Client: The target is the bacterial nitrogen fixation protein FixT: MKIILSKSNDTYSVYVPKKDLEESVVDIAPEGGFGGTFTLANGWQLYIEPMDEEPRLPKTLDAKKL

The starting nanobody, numbered sequentially along its chain, is: QVQLQESGGGLVQAGGSLRLSCAASGSISNIDVDGWYRQAPGKLRELVAAITRRGRAIYADSVKGRFTISRDNAKNTVYLQMNSLKAEDTAVYYCNAIAIDGFDDYDYWGQGTQVTVSS

Predicted structure:
């Protein structure tokens, strides 16, 4: 599913268009240089395919809800 | 099933302004997010601005305070007002729409419009 990943003051947030939902990222289980499992404040876990380094944010990404 | 057409690009001097338009047609009732992206030669495409169904705007840090995204639902048109333009804003600008169809989401892209900022 499509998400918009943003960063402000070293804090990540996610907007989920499908649900019109905006949540803070409260934990990351990293894989690779950037990506892996992102835990949202509402308890959702999103998997973002690992990449070599953090991309320029904000960015639209594909994520898999676990 | 969604067609997007950009317009309003061109050549402008640094410090100047342009307004880009993105007209949507087709199955537009399912669009939940409209966005503007840009790609400079030799660089990756980057998100410039997005506007949500509720009208909340998201901006790249490099354009905050200078660019404004807006949507006219009566015209099915999304605008990007670009003020205080800099040479580093030179890129092809693409409009994008994220549409929801049941459990799936799809993105649609325009063909792009060139913005060139001369110093």
């Amino acid at each position: 599913m499509k998400i918009i990943l943003s960063k402000s003051n070293d804090t990540y947030s996610v907007y989920v268009p499908k649900k019109d939902l905006e949540e803070s990222v409260v934990d990351i289980a990293p894989e690779g240089g950037f990506g892996g499992t992102f835990t949202l404040a509402n308890g959702w876990q999103l998997y973002i395919e690992p990449m070599d380094e953090e991309p320029r944010l904000p960015k639209t990404l594909d994520a898999k809800k676990l | 099933q969604v067609q997007l057409q950009e317009s309003g690009g061109g050549l402008v001097q640094a410090g100047g302004s342009l307004r880009l338009s993105c007209a949507a047609s087709g199955s537009i009732s399912n669009i939940d997010v409209d966005g503007w992206y840009r790609q400079a030669p030799g660089k990756l495409r980057e998100l410039v601005a997005a506007i949500t169904r509720r009208g909340r705007a998201i901006y790249a840090d490099s354009v905050k305070g200078r660019f404004t995204i807006s949507r006219d639902n009566a015209k099915n048109t999304v605008y990007l007002q670009m003020n205080s333009l800099k040479a580093e804003d030179t890129a092809v600008y693409y409009c994008n729409a994220i549409a929801i169809d049941g459990f799936d989401d799809y993105d649609y892209w325009g063909q792009g419009t060139q913005v060139t900022v001369s110093s």

Consultant: Every structure and binding outcome here comes from prediction, and nothing has been measured.

Client: What happens if the binder changes aspartate 34 to threonine and aspartate 105 to glutamate?

Consultant: Computed binding holds level, so the starting design remains the incumbent. Thr34 in CDR1 grazes target Pro17, where aspartate had no steady contact. In CDR3, Glu105 gives up packing on target Met1 and Lys2 and a hydrogen bond to the Lys2 backbone, at no evident net cost.

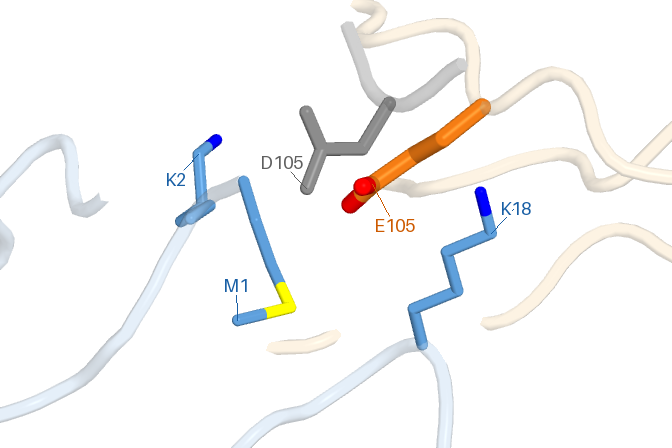
Aspartate 105 to glutamate near target Met1, Lys2 and Lys18, with the old side chain gray, the new one orange and the target blue. These views use one predicted model apiece and draw its polar contacts as dashes; a bond that most other predictions lack is treated as absent in the text.

Client: What about aspartate 32 to serine, threonine 52 to isoleucine, arginine 56 to proline and isoleucine 100 to lysine?

Consultant: This variant is predicted to bind more weakly and is dropped. Its position on the target is uncertain. Proline cannot make Arg56's salt bridge to target Glu22, and Lys100 replaces a hydrophobic neighbor of target Lys18 with a like charge, but no single mutation can be blamed.

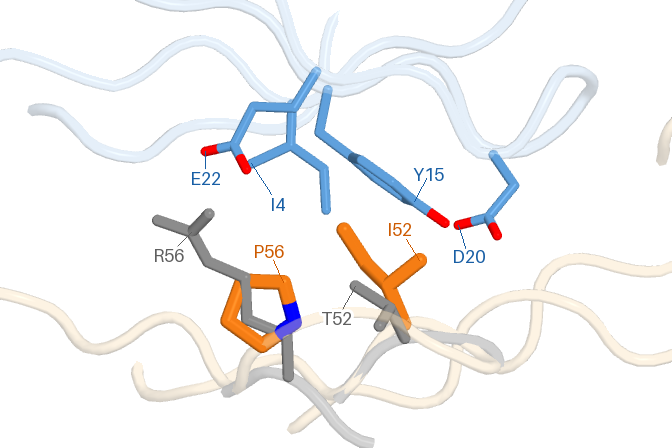
Threonine 52 to isoleucine and arginine 56 to proline, overlaid on the earlier pose, with target Tyr15 and Glu22.

Client: And arginine 56 to tyrosine with aspartate 107 to serine?

Consultant: Computed binding goes down, with no reliable pose, so neither is kept. Arg56 in CDR2 paired with target Glu22, and Asp107 in CDR3 with target Lys2. Neutral replacements cannot form those salt bridges, which plausibly explains the loss.

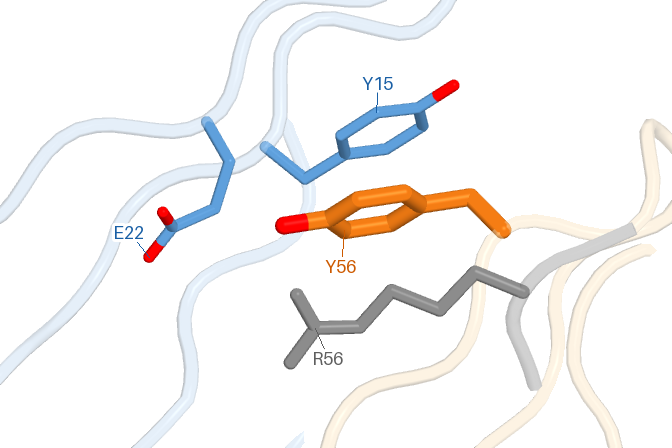
Arginine 56 to tyrosine beside target Tyr15 and Glu22.

Client: How does arginine 54 to lysine fare with aspartate 105 to glutamate?

Consultant: The modelled interface is about as good, and the incumbent stays. Both mutations preserve charge. Lys54 in CDR2 retains the salt bridge to target Asp20, and this time Glu105 keeps the contacts with target Met1 and Lys2.

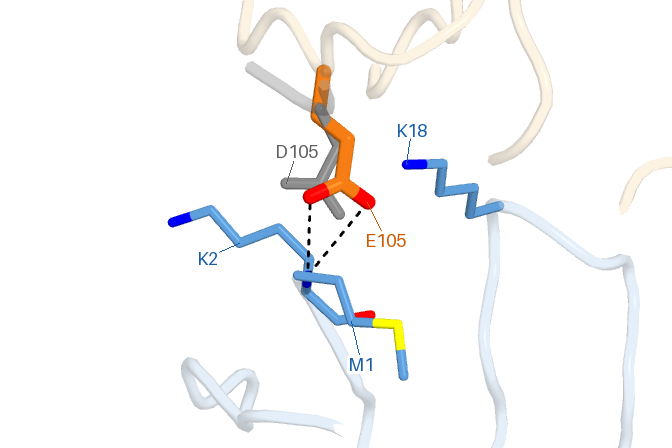
Aspartate 105 to glutamate with target Met1, Lys2 and Lys18.

Client: What does arginine 53 to lysine do?

Consultant: Predicted binding is essentially unchanged, so it is not adopted. This CDR2 arginine only brushed target Pro17 and Asp20, and the similarly long, positive lysine only brushes target Tyr15 and Asp20.

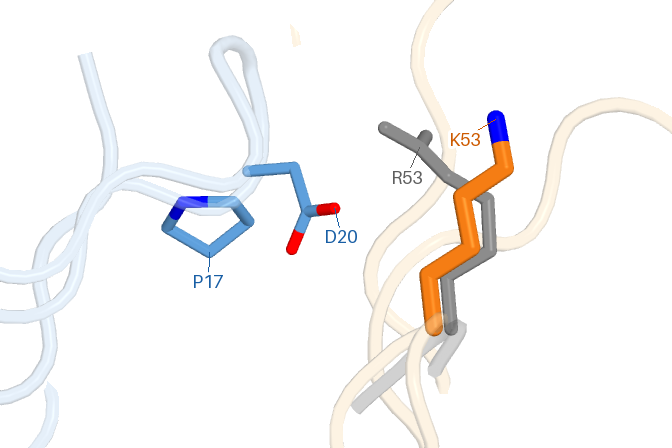
Arginine 53 to lysine near target Pro17 and Asp20.

Client: And threonine 52 to leucine?

Consultant: Computed binding is about the same, and the incumbent stands. Thr52 in CDR2 rested against target Tyr15. Leucine could suit an aromatic neighbor, but the variant cannot be placed confidently, so its fit is in doubt.

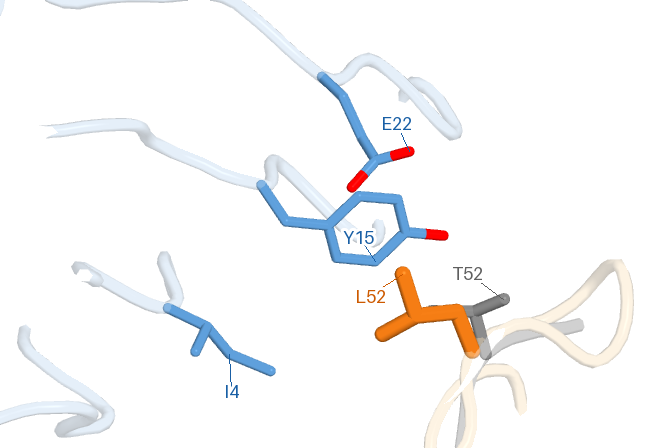
Threonine 52 to leucine with target Ile4, Tyr15 and Glu22.

Client: What comes of aspartate 32 to arginine with arginine 53 to glycine?

Consultant: The variant is predicted to bind far more tightly and becomes the incumbent. Both old residues made only glancing contact. Now Arg32 in CDR1 hydrogen-bonds to the backbone of target Pro17 and packs against target Asp20, while Gly53 bonds to Asp20 through its own backbone. Arginine's reach and charge probably suit this acidic spot, and glycine may make room. Binder Asp34 also gains a salt bridge to target Lys2, and framework Tyr37 and Leu47 settle against target Thr60 and Ile4, though binder Glu46 loses its salt bridge to target Arg56.

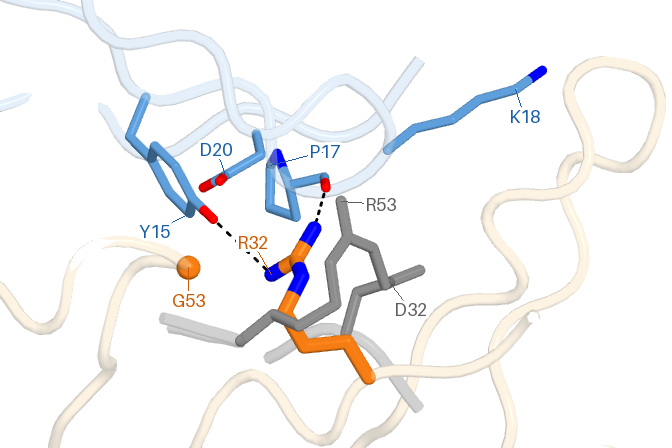
Aspartate 32 to arginine and arginine 53 to glycine around target Pro17 and Asp20.

Client: From there, what about arginine 32 to leucine, alanine 50 to methionine, threonine 52 to valine and arginine 56 to histidine?

Consultant: The modelled interface deteriorates sharply, and all are discarded. No dependable pose emerges. Leucine cannot supply Arg32's hydrogen bond, histidine is a poor substitute for the charge facing target Glu22, and Met50 adds bulk near target Ile4. Any of these might contribute.

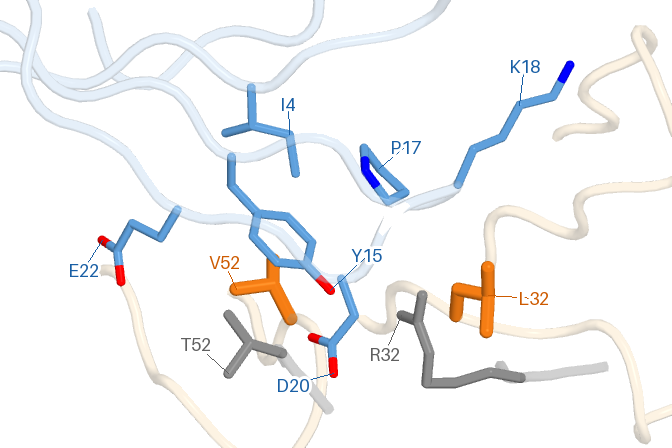
Arginine 32 to leucine and threonine 52 to valine near target Tyr15, Pro17, Asp20 and Glu22.

Client: How about alanine 57 to leucine?

Consultant: It is predicted to bind worse and is left behind. Neither side chain at this CDR2 position steadily touches the target, so the contacts offer no explanation.

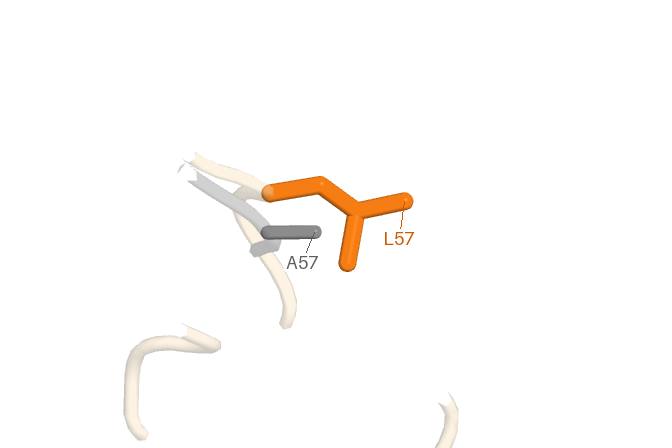
Alanine 57 to leucine, with no target residue close enough to draw.

Client: And isoleucine 51 to glutamate?

Consultant: Computed binding hardly moves, and the incumbent holds. Both residues in CDR2 merely skim target Tyr15. Binder Gly102 gains a backbone hydrogen bond to target Lys18, without a net benefit.

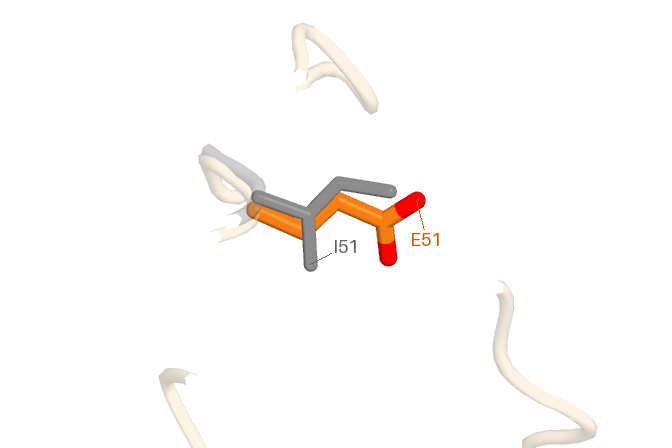
Isoleucine 51 to glutamate, with no target residue near enough to show.

Client: What does glycine 53 to phenylalanine do?

Consultant: Computed binding goes down, so glycine stays. Phe53 keeps the backbone bond to target Asp20, packs against that residue and adds a backbone bond to target Tyr15. However, binder Leu47 leaves target Ile4, and binder Asp107 loses its salt bridge to target Lys2. The ring may shift the whole binder, trading distant contacts for local ones.

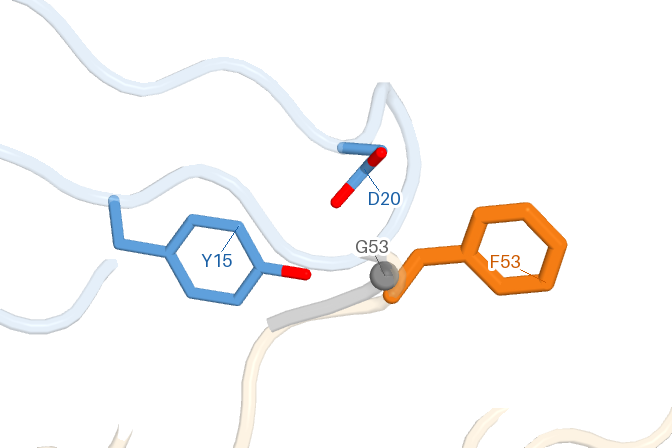
Glycine 53 to phenylalanine beside target Tyr15 and Asp20.

Client: And arginine 32 to valine?

Consultant: This variant is predicted to bind more weakly, so arginine stays. Valine packs against target Pro17 but cannot hydrogen-bond to its backbone and no longer reaches Asp20. The contacts that binder Asp34, Tyr37 and Leu47 gained earlier disappear too. As the sole mutation, it suggests that Arg32 helps set the whole binding position.

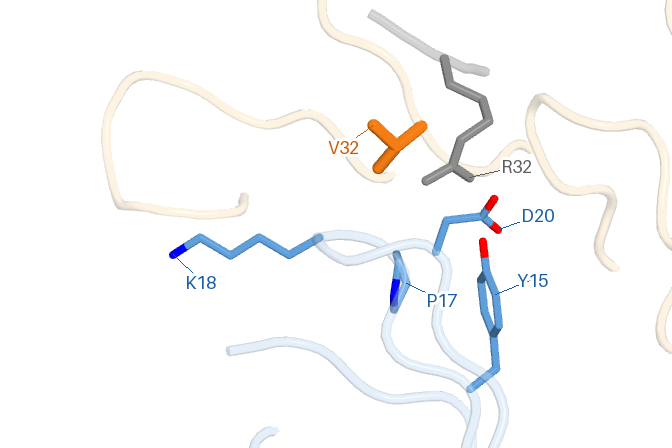
Arginine 32 to valine with target Tyr15, Pro17, Lys18 and Asp20.

Client: What happens with aspartate 107 to glutamate?

Consultant: The modelled interface improves, making this the new incumbent. The charge is preserved on a longer side chain, yet Glu107 only grazes target Lys2, where aspartate formed a salt bridge. The contacts do not account for the gain.

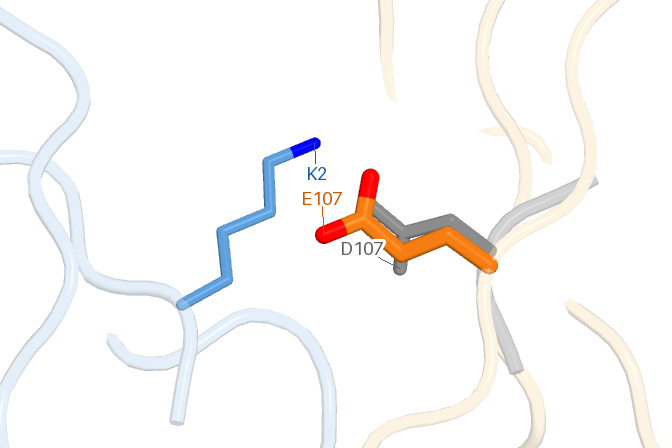
Aspartate 107 to glutamate near target Lys2.

Client: How about arginine 32 to leucine with threonine 52 to valine?

Consultant: The pair is predicted to bind worse and is not kept. Val52 lies against target Tyr15 as threonine did. Leu32 packs against target Pro17 and Lys18 but forfeits the hydrogen bond and the Asp20 contact, and binder Asp34 and Tyr37 lose their bonds to target Lys2. The resemblance to Val32 points toward the missing arginine.

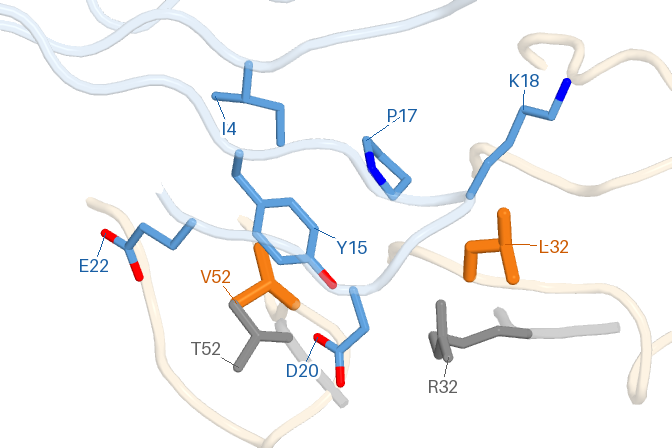
Arginine 32 to leucine and threonine 52 to valine with target Tyr15, Pro17, Lys18 and Asp20.

Client: And isoleucine 28 to threonine, arginine 54 to lysine, aspartate 101 to tyrosine and tyrosine 106 to glutamate?

Consultant: Computed binding goes up, and all four pass into the incumbent. Positions 28 and 106 have no steady target contact before or after. Lys54 skims target Asp20 much as arginine did, and Tyr101 in CDR3 newly brushes target Lys18. Binder Ala99 gains a backbone hydrogen bond to Lys18, while binder Asp105 loses its salt bridge there. CDR3 may sit more favorably, but no mutation can be singled out.

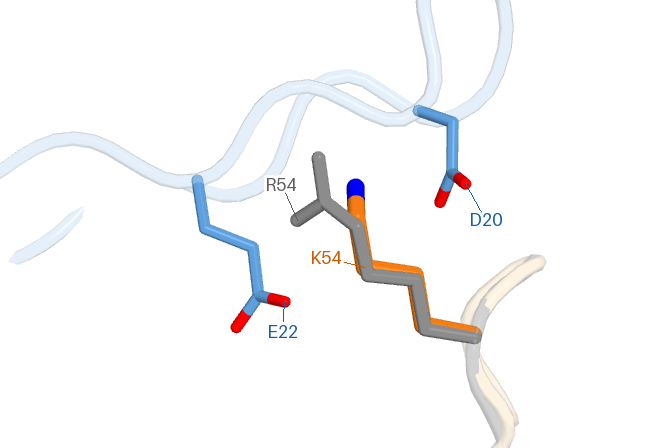
Arginine 54 to lysine near target Asp20 and Glu22.

Client: What about arginine 32 to methionine, asparagine 96 to isoleucine, isoleucine 100 to leucine and tyrosine 101 to methionine?

Consultant: The variant is predicted to bind much more weakly and is set aside. Met32 loses the hydrogen bond to target Pro17, Ile96 loses asparagine's bond to target Lys2, and Met101 has no steady contact. Leu100 packs against target Lys18, but the backbone bonds from binder Ala99 and Asp104 to that lysine vanish. Hydrophobic contact seems a poor exchange for these polar bonds.

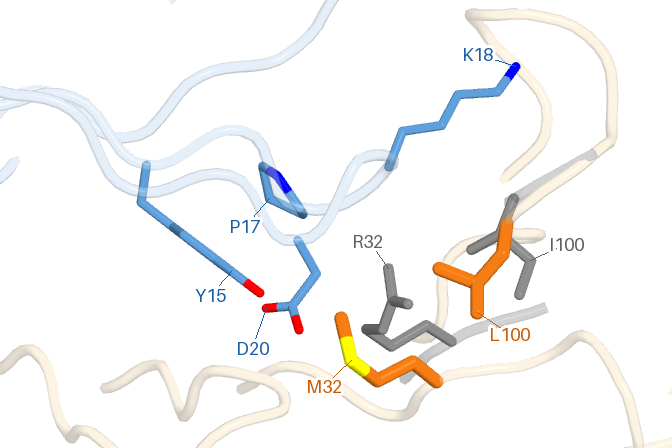
Arginine 32 to methionine and isoleucine 100 to leucine with target Pro17, Lys18 and Asp20.

Client: And glycine 53 to asparagine with glycine 102 to leucine?

Consultant: Computed binding falls steeply, so both glycines stay. Their backbones bonded to target Asp20 and Lys18 respectively, and the replacements make only faint contact. Binder Tyr37 and Leu47 also lose packing on target Thr60 and Ile4. Added side chains may hinder the loops' close approach, though the two effects cannot be separated.

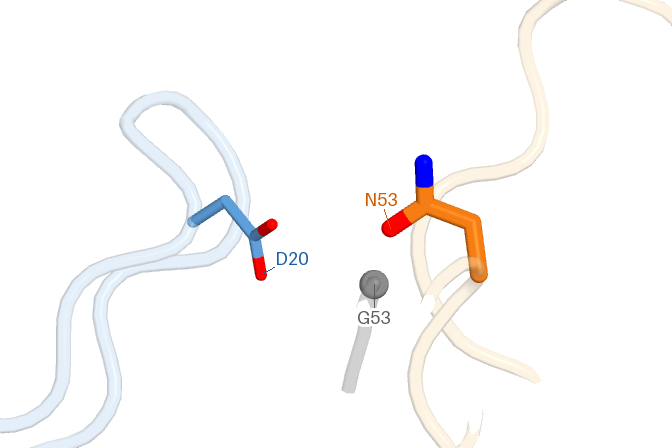
Glycine 53 to asparagine beside target Asp20.

Client: Which design comes out best overall?

Consultant: The incumbent with Thr28, Arg32, Gly53, Lys54, Tyr101, Glu106 and Glu107 is predicted to bind far better than the start, with a confidently modelled interface: QVQLQESGGGLVQAGGSLRLSCAASGSTSNIRVDGWYRQAPGKLRELVAAITGKGRAIYADSVKGRFTISRDNAKNTVYLQMNSLKAEDTAVYYCNAIAIYGFDDEEYWGQGTQVTVSS

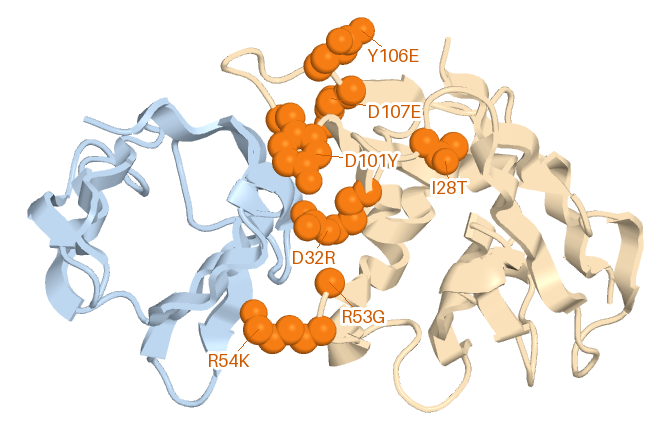
The final complex, with the target pale blue, the binder pale orange and side chains that differ from the start as orange spheres.

Client: So what does this target want from a binder?

Consultant: The predictions favor a polar grip on target Pro17, Lys18 and Asp20. On the binder, that means arginine at 32, glycine at 53, and a CDR3 whose backbone reaches Lys18 at positions 99, 102 and 104. They also favor complementary partners on either side. Binder Arg56 pairs with target Glu22, while binder Asn96 and Glu107 meet target Lys2, with Glu107 forming a salt bridge in the final model. Packing comes from binder Tyr37, Leu47, Thr52 and Ile58 against target Thr60, Ile4, Tyr15 and Pro58, and from binder Ile98 against target Pro17 and Lys18.

The predictions argue against hydrophobic residues at 32, bulk at 53 and leucine at 57. Less certainly, since these mutations come only in combinations, they discourage replacing Arg56, Asn96 or Gly102, or removing the negative charge at 107.